A five-helix minibinder on a bacterial tyrosine phosphatase domain

The target is a tyrosine-protein phosphatase domain-containing protein from bacteria; the sequence studied may be one domain of a longer chain. Enzymes of this family remove phosphate groups from tyrosine residues.

Target sequence: MIDISKITEYLYVGSRVGKEHADELLVLNFNLIISMIGQMPPDEIYTLPPFNVLWIRTYDTLFTPITVKKLLVGVAAAAPVIQNKGKVLVFCMEGKRRSVAMAAAILISMGHTSKEAIDLLTTARKVADPRRWYIRRQIIAFEKYWGRNKSNE

The site combines greasy and charged surfaces. Target residues Tyr59 to Pro65 form a loop with Phe63 near its middle, and Trp133 and Tyr134 lie on a neighbouring helix. Around them are the basic residues Lys69, Lys70, Lys96, Arg97, Arg132 and Arg137, with acidic Asp60, Glu94 and Asp129 among them.

The binder is an 82-residue minibinder.

Starting binder sequence: MTRLEQLLARIVDANPGEVSEIALQVIGEILGNSPDLSSDEKIDAQEAAFKRMSRAQKRVFLRVMIAVAGEEDEEAIDDFLD

The predicted pose of the binder on its target:
């Protein structure tokens, strides 16, 4: 019953996973699980080994845009996992916007353009909605930040 | 007209003293489990209201919403609006 989509070998995006999905998640062997659901913490089971969860509080509203700072938190956590050939799952409530924006930032950090990241996400997950104006703006803002700060670091 | 749409419509005519009260009610409607609206419909309503707001109204409303959500990154507001 788990609703997730494989974007790349290292990245999956989906709707909310709760304690009822724990057995399925064990089989899939994610090294990092990122929840973007600001209004509810991840289920306690995911805070315990063998799971590794990161909670990034965002809200599915136009008036609380997902900041580049929050996208950076997720990218920083995902980078070492992906470098060690691990897998990352990002979820929000419906897997349409918040988790898709985070996944786009991860793809950009791995060398994709924002356009390529959005194309990968919408091809792999039909409900993904990253082209909404307020979501796409933040993906592009992350891409600009990443390009500038990669050359400065 | 849904309650969310009614609240968003009130922002256009709101005095500065009314904005925070309306923003709190908007947050409750957006984040709540409303059986009347899908998440897509809630976003559609927000986009329609955003188009009608002046930049000054957008700035004040975003500041309130970010503060209520527990965010402290006001610097990004102008970047988001541009």
């Amino acid at each position: 019953m788990i609703d997730i989509s494989k974007i790349t070998e290292y990245l999956y995006v989906g709707s909310r996973v709760g304690k009822e999905h724990a057995d399925e998640l064990l089989v899939l062997n994610f090294n990092l699980i990122i929840s973007m659901i600001g209004q509810m913490p991840p289920d306690e089971i995911y805070t315990l080994p063998p799971f590794n969860v990161l909670w990034i509080r965002t809200y599915d509203t136009l008036f609380t845009p997902i900041t580049v700072k929050k996208l950076l938190v997720g990218v920083a956590a995902a980078a070492p996992v992906i470098q060690n050939k691990g897998k990352v799952l990002v979820f929000c409530m419906e897997g349409k916007r918040r988790s898709v924006a985070m996944a786009a930032a991860i793809l950009i950090s791995m060398g994709h353009t924002s356009k390529e990241a959005i194309d990968l996400l919408t091809t792999a997950r039909k409900v993904a909605d990253p082209r909404r104006w307020y979501i796409r703006r933040q993906i592009i803002a992350f891409e600009k930040y990443w390009g500038r700060n990669k050359s400065n670091e | 007209m849904t309650r969310l749409e009614q609240l968003l419509a009130r922002i256009v005519d709101a005095n500065p003293g009314e904005v925070s009260e309306i923003a709190l009610q908007v947050i409750g409607e957006i984040l709540g489990n409303s059986p009347d609206l899908s998440s897509d419909e809630k976003i559609d309503a927000q986009e329609a209201a955003f188009k009608r707001m002046s930049r000054a109204q957008k700035r004040v409303f975003l500041r309130v919403m970010i503060a209520v959500a527990g965010e402290e990154d006001e610097e990004a507001i102008d970047d988001f609006l541009d």

In the starting model, binder helix 3 supplied much of the interface. Its Phe50 packed on the target's Leu62, Phe63 and Trp133, while Asp40, Asp44 and Glu47 paired with basic target residues. Binder helices 2 and 4 lay against the target's 59–65 loop, and Phe80 on helix 5 reached Pro65, Trp133 and Tyr134. The structures and the binding effects described here are all computed estimates, and would need experimental confirmation. Each trial was compared with the parent sequence, meaning the best design up to that point.

Trial 1 was D73S. Asp73, in a binder loop, had only light contact with the target's Thr67 and Lys69. Predicted outcome: no real change in affinity, so the parent sequence stayed as it was. Ser73 made no lasting contact with the target, but the neighbouring Glu72 formed a salt bridge with the target's Lys69. That new pairing may have compensated for the acid lost at position 73.

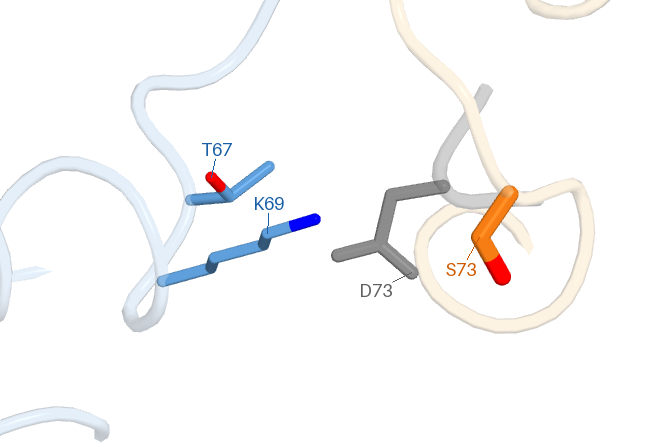
The D73S edit in close-up, with the old side chain in gray, the new one in orange and the target's Thr67 and Lys69 in blue. Each close-up shows one of several predicted models, with close polar atoms joined by dashes; the text counts only contacts that most of the models share.

Trial 2 was V19M + M65V + E71D. Val19, on helix 2, had no steady target contact; Met65, on helix 4, packed on the target's Phe63; Glu71, in a loop, formed a salt bridge with the target's Lys70. The variant was scored, and the computed verdict was inconsequential; none of the three edits was kept. Val65 still packed on Phe63 and Asp71 still paired with Lys70. The likely reason is that both replacements preserved the character of the originals, one hydrophobic and the other acidic.

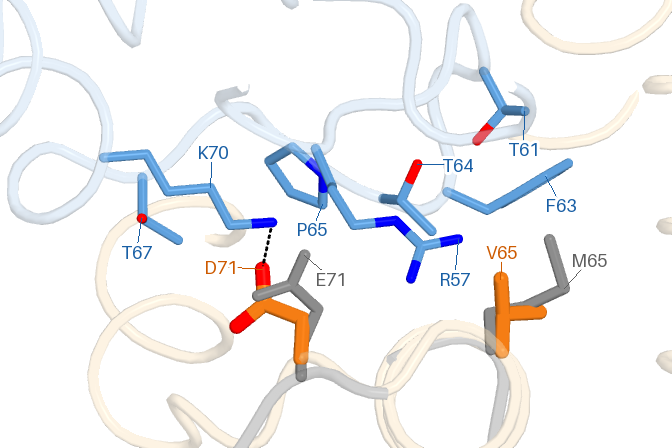
M65V and E71D in close-up, near the target's Phe63, Thr64 and Lys70.

Trial 3 was I30N + L81E. Ile30, on helix 2, packed on the target's Thr61, and Leu81, on helix 5, lightly touched Arg137. With this pair, predicted binding came out far weaker than for the parent sequence, which was retained. Asn30 still packed on Thr61 and gained a hydrogen bond to the backbone of the target's Asp60, but the binder's Phe50 and Leu62 both lost their packing on Phe63. A polar amide is probably a poor substitute for a hydrophobic side chain here, though L81E may have contributed to the loss.

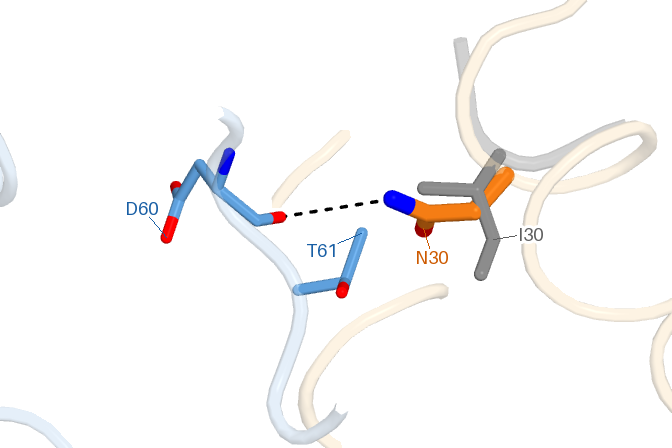
The I30N edit in close-up, beside the target's Asp60 and Thr61.

Trial 4 was S39E + F50P, both on helix 3. Ser39 hydrogen-bonded to the target's Glu94 and Arg97, and Phe50 packed on Leu62, Phe63 and Trp133. Binding-wise, the variant was predicted to be severely impaired, and the parent sequence was kept. The modelled complex was too uncertain for new contacts to be read. Proline disrupts the hydrogen bonding of a helix backbone, which may account for much of the damage, but the two edits were not separated.

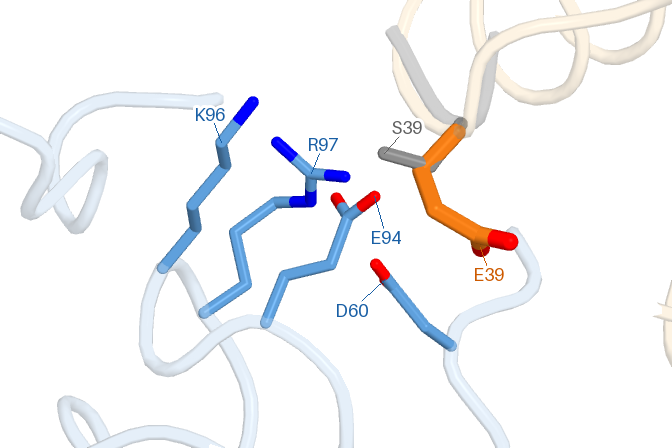
The S39E edit in close-up, with the target's Asp60, Glu94, Lys96 and Arg97.

Trial 5 was I43W + A69L. Ile43, on helix 3, packed on the target's Asp60, Arg132 and Tyr134; Ala69, on helix 4, packed on Tyr59 and Thr64. Predicted outcome: no change in affinity, and neither edit was carried forward. Trp43 spread over Asp60, Thr61, Leu62, Arg97, Arg132 and Tyr134 and hydrogen-bonded to Asp60, while Leu69 kept the contacts of Ala69. The larger contact area brought no predicted benefit, and the contacts do not show why.

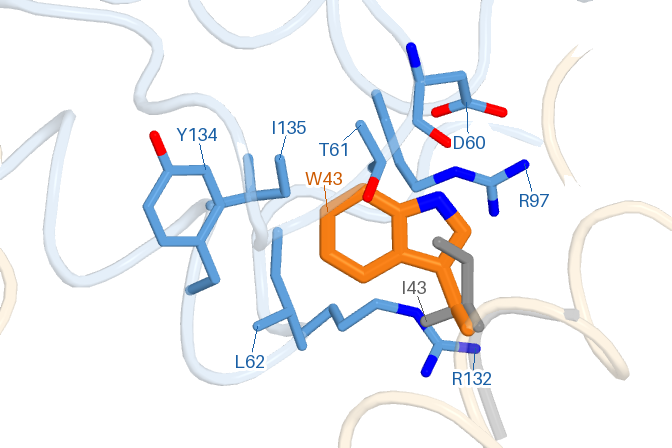
The I43W edit in close-up, surrounded by target residues including Asp60, Arg97, Arg132 and Tyr134.

Trial 6 was F61Y. Phe61, on helix 4, packed on the target's Phe63. The variant was scored, and the computed verdict was detrimental; Phe61 remained in the parent sequence. Tyr61 still packed on Phe63, but the binder's Leu8 no longer did. The likely cause is the added hydroxyl, a polar group placed in a mostly hydrophobic cluster.

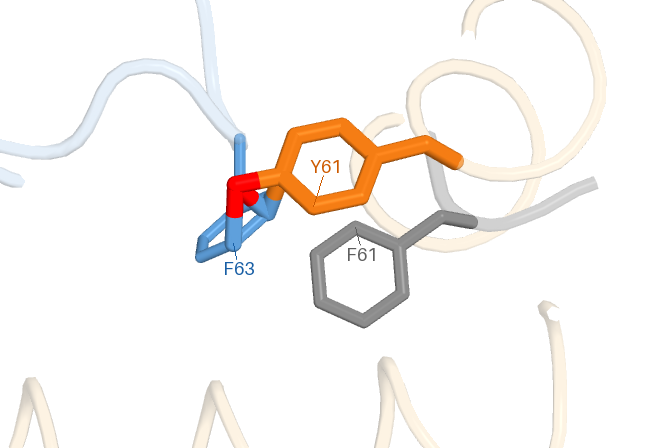
The F61Y edit in close-up, against the target's Phe63.

Trial 7 was P35D + I43L + F80Y. Pro35, in a loop, had no steady target contact. Ile43 packed on the target's Asp60, Arg132 and Tyr134. Phe80, on helix 5, packed on Pro65, Trp133 and Tyr134, and its backbone hydrogen-bonded to Arg137. With these edits, predicted binding came out stronger than for the parent sequence, and all three were carried forward. Tyr80 kept its predecessor's contacts and added a side-chain hydrogen bond to the backbone of the target's Leu62. Leu43 packed on Arg97 rather than Asp60, and the binder's Asp40 gained a salt bridge with Arg132. The new tyrosine hydrogen bond is a plausible contributor, but the trial cannot divide the credit.

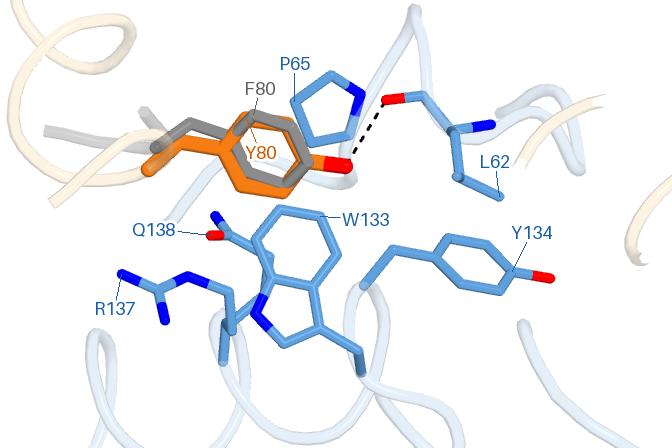
The F80Y edit in close-up, with the target's Leu62, Pro65, Trp133, Tyr134, Arg137 and Gln138.

Trial 8 was D40W + A69I. Asp40, on helix 3, formed salt bridges with the target's Lys96, Arg97 and Arg132, despite lying near the like-charged Asp129. Ala69 packed on Tyr59. Binding-wise, the variant was predicted to be severely impaired, and both edits were dropped. Trp40 packed only on Arg132, and the binder's Ser39 lost its hydrogen bonds to Glu94 and Arg97. Ile69 packed on Tyr59 and Thr64. Losing a negative charge amid three basic residues is the likeliest explanation, though A69I was not tested alone.

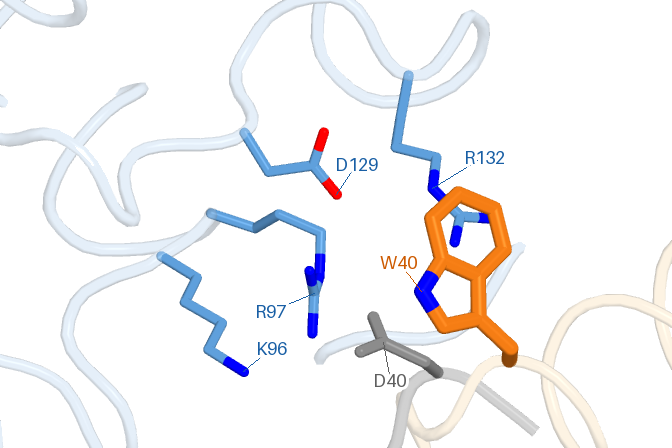
The D40W edit in close-up, among the target's Lys96, Arg97, Asp129 and Arg132.

Trial 9 was I30R, at the helix 2 position where isoleucine packed on the target's Thr61. Predicted outcome: a large loss of affinity, so Ile30 stayed. Arg30 made only slight contact with Asp60 and Thr61. Elsewhere in the binder, Ser39 lost its hydrogen bonds to Glu94 and Arg97, and Gln46 lost its packing on Thr61. A long, charged side chain probably could not replace the compact hydrophobic one.

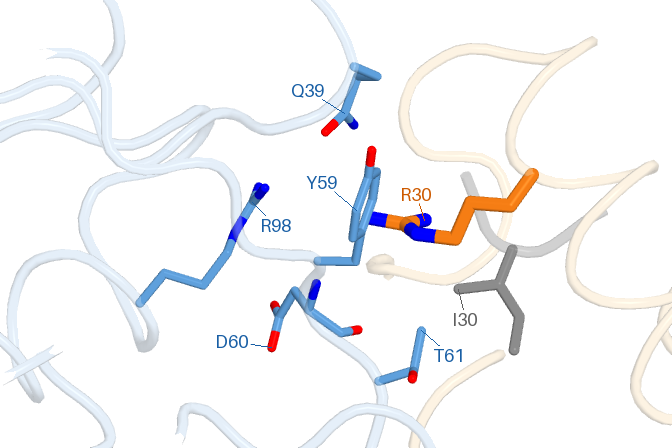
The I30R edit in close-up, with the old binder laid onto the new pose near the target's Tyr59, Asp60 and Thr61.

Trial 10 was E71D, made alone. Glu71 formed a salt bridge with the target's Lys70. The variant was scored, and the computed verdict was beneficial; Asp71 joined the parent sequence. The salt bridge with Lys70 persisted, while a backbone hydrogen bond from the binder's Asp82 to Arg137 was lost. The listed contacts do not explain the gain.

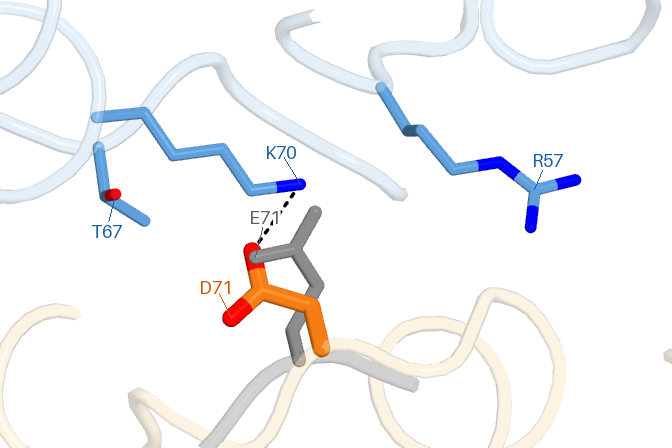
The E71D edit in close-up, with the target's Arg57, Thr67 and Lys70.

Trial 11 was D40Q + L43I + Q46H, all on helix 3. Asp40 formed salt bridges with the target's Arg97 and Arg132; Leu43 packed on Arg97, Arg132 and Tyr134; Gln46 packed on Thr61, Leu62 and Phe63 and hydrogen-bonded to the backbone of Leu62. With these edits, predicted binding came out far weaker than for the parent sequence, which was left unchanged. Gln40 had only faint contacts, Ile43 kept those of Leu43, and His46 retained only the packing on Phe63. Loss of the charge at position 40 probably contributed, but the trial does not isolate it from the change at 46.

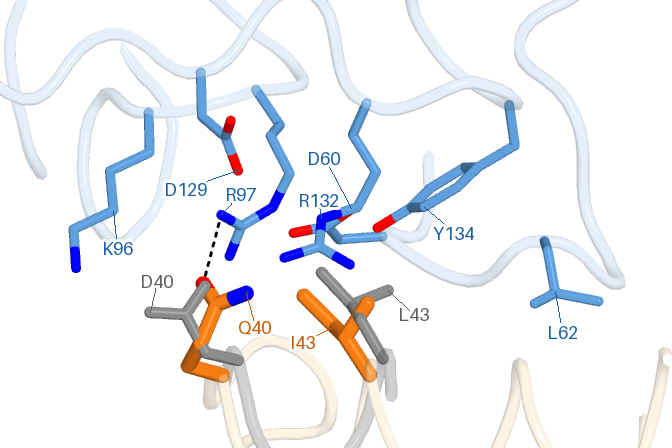
D40Q and L43I in close-up, near the target's Arg97, Asp129, Arg132 and Tyr134.

Trial 12 was D79N. Asp79, on helix 5, made a backbone hydrogen bond to the target's Arg137. Binding-wise, the variant was predicted to be impaired, and Asp79 was kept. Asn79 made the same backbone hydrogen bond, so that contact cannot explain the result. The lost negative charge may matter on a side of the interface that faces a basic residue.

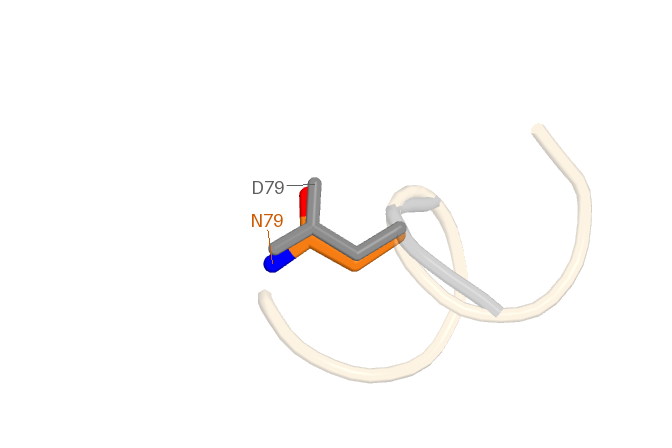
The D79N edit in close-up, with no target residue near enough to be drawn.

Trial 13 was I30L + F50L + Y80L. Ile30 packed on the target's Thr61, and Phe50 on Leu62, Phe63 and Trp133. Tyr80 packed on Pro65, Trp133, Tyr134, Arg137 and Gln138, with hydrogen bonds to the backbone of Leu62 and, through its own backbone, to Arg137. Predicted outcome: a large loss of affinity, and none of the edits was adopted. Leu30 and Leu50 kept their predecessors' contacts, but Leu80 packed only on Pro65 and Trp133 and lost both hydrogen bonds. The removal of two aromatic rings beside an aromatic surface is a likely cause, with the shares unresolved.

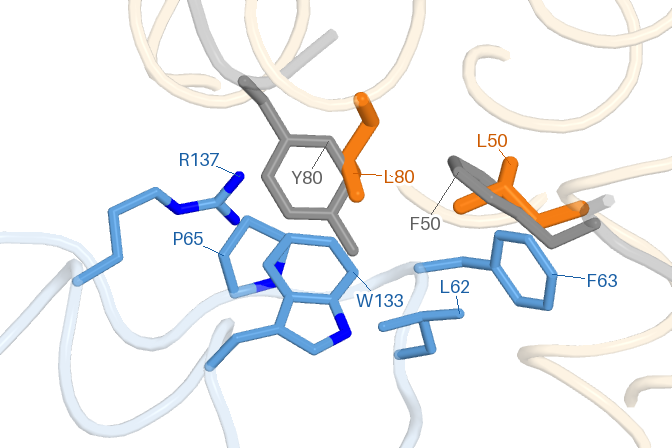
F50L and Y80L in close-up, with the old binder laid onto the new pose near the target's Phe63, Pro65 and Trp133.

Trial 14 was M65V + D79E. Met65 packed on the target's Phe63, and Asp79 made its backbone hydrogen bond to Arg137. The variant was scored, and the computed verdict was beneficial; both edits entered the parent sequence. Val65 packed on Phe63 and Thr64, and Glu79 kept the backbone hydrogen bond, while the binder's Ala69 lost its packing on Tyr59. Both positions kept their chemical character, and the contacts do not reveal which edit helped.

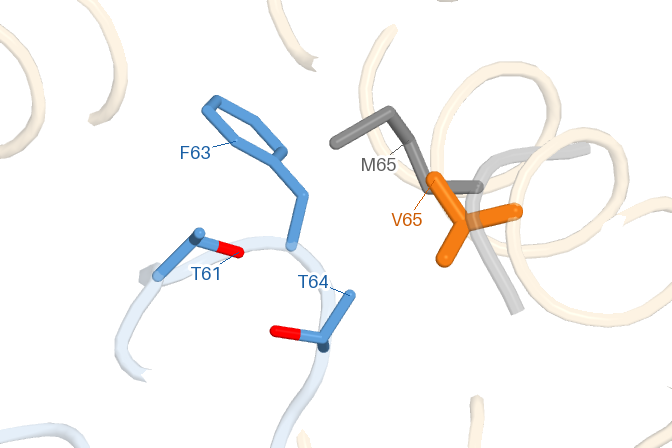
The M65V edit in close-up, with the target's Thr61, Phe63 and Thr64.

Trial 15 was F50R, at the helix 3 position packed on the target's Leu62, Phe63 and Trp133. With this edit, predicted binding came out far weaker than for the parent sequence, and Phe50 was retained. Arg50 still packed on the same three residues, but the binder's Glu47 exchanged its salt bridge with Arg132 for a hydrogen bond to Trp133, and Leu8 lost Phe63. A positive charge is probably unwelcome in so hydrophobic a place.

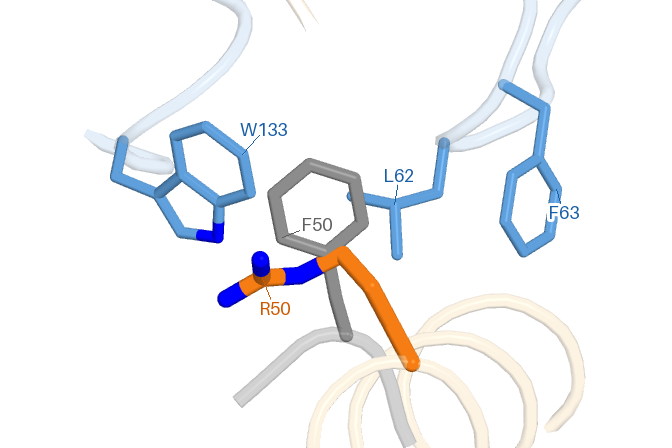
The F50R edit in close-up, against the target's Leu62, Phe63 and Trp133.

Trial 16 was I27E + F50M + Y80V. Ile27, on helix 2, lightly touched the target's Thr61 and Phe63; Phe50 and Tyr80 held the contacts already described. Binding-wise, the variant was predicted to be severely impaired, and the parent sequence stood. The modelled complex was too uncertain for new contacts to be read. Two aromatic rings were again lost, a likely contributor, but I27E may also have done harm.

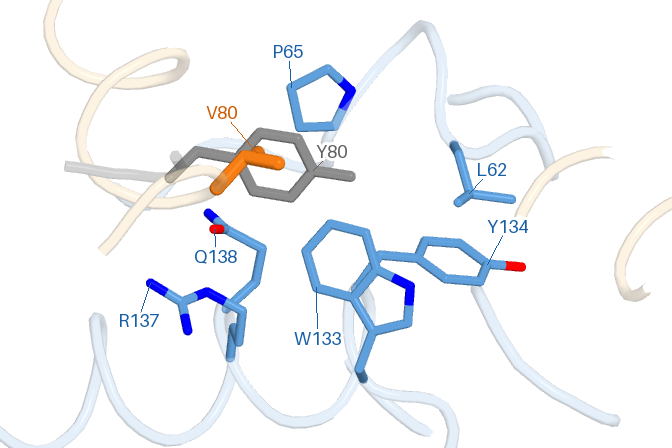
The Y80V edit in close-up, near the target's Leu62, Pro65, Trp133, Tyr134, Arg137 and Gln138.

The overall best was therefore the design from trial 14, carrying P35D, I43L, F80Y, E71D, M65V and D79E. It was predicted to bind far better than the starting design, with a confidently modelled interface.

Final binder sequence: MTRLEQLLARIVDANPGEVSEIALQVIGEILGNSDDLSSDEKLDAQEAAFKRMSRAQKRVFLRVVIAVAGDEDEEAIDEYLD

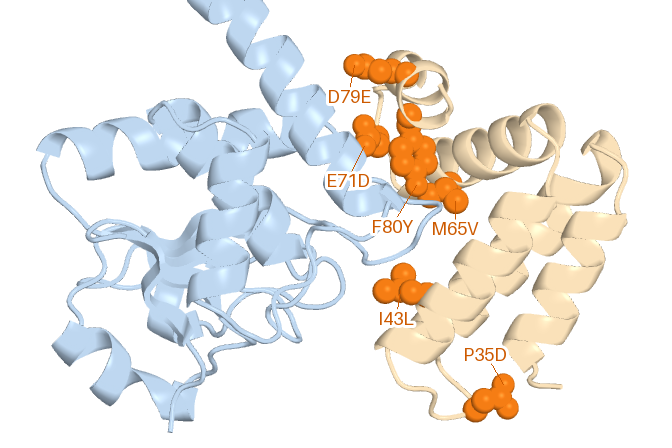
The whole final complex, with the target in pale blue, the binder in pale orange and the side chains that differ from the start as orange spheres.

What this target wants from a binder, as far as the predictions show, is an aromatic and hydrophobic core edged with acids. They favor phenylalanine at binder position 50, against the target's Leu62, Phe63 and Trp133: arginine alone was far worse, and proline, leucine and methionine each appeared in variants that failed badly. Phenylalanine is also favored over tyrosine at 61, facing Phe63. Position 80 appears to suit tyrosine, which can pack on Pro65 and Trp133 while hydrogen-bonding to the backbone of Leu62, though its edits were always made in company. Isoleucine is favored at 30, where arginine alone was far worse; asparagine and leucine were tested only in combinations.

Acids belong near the basic residues. Aspartate at 40 faces Arg97 and Arg132, and both variants that replaced it fared far worse, though other edits came with them. At 71, beside Lys70, aspartate was favored over glutamate when tested alone, but made no difference in an earlier combination. At 79 an acid is preferred to asparagine. Other positions seem more forgiving: 43 accepted isoleucine, leucine or tryptophan in some settings, and 65 accepted methionine or valine. The predictions advise against putting charge into the hydrophobic core, removing its aromatic rings, stripping acids from the basic rim, or assuming that more contact means tighter binding.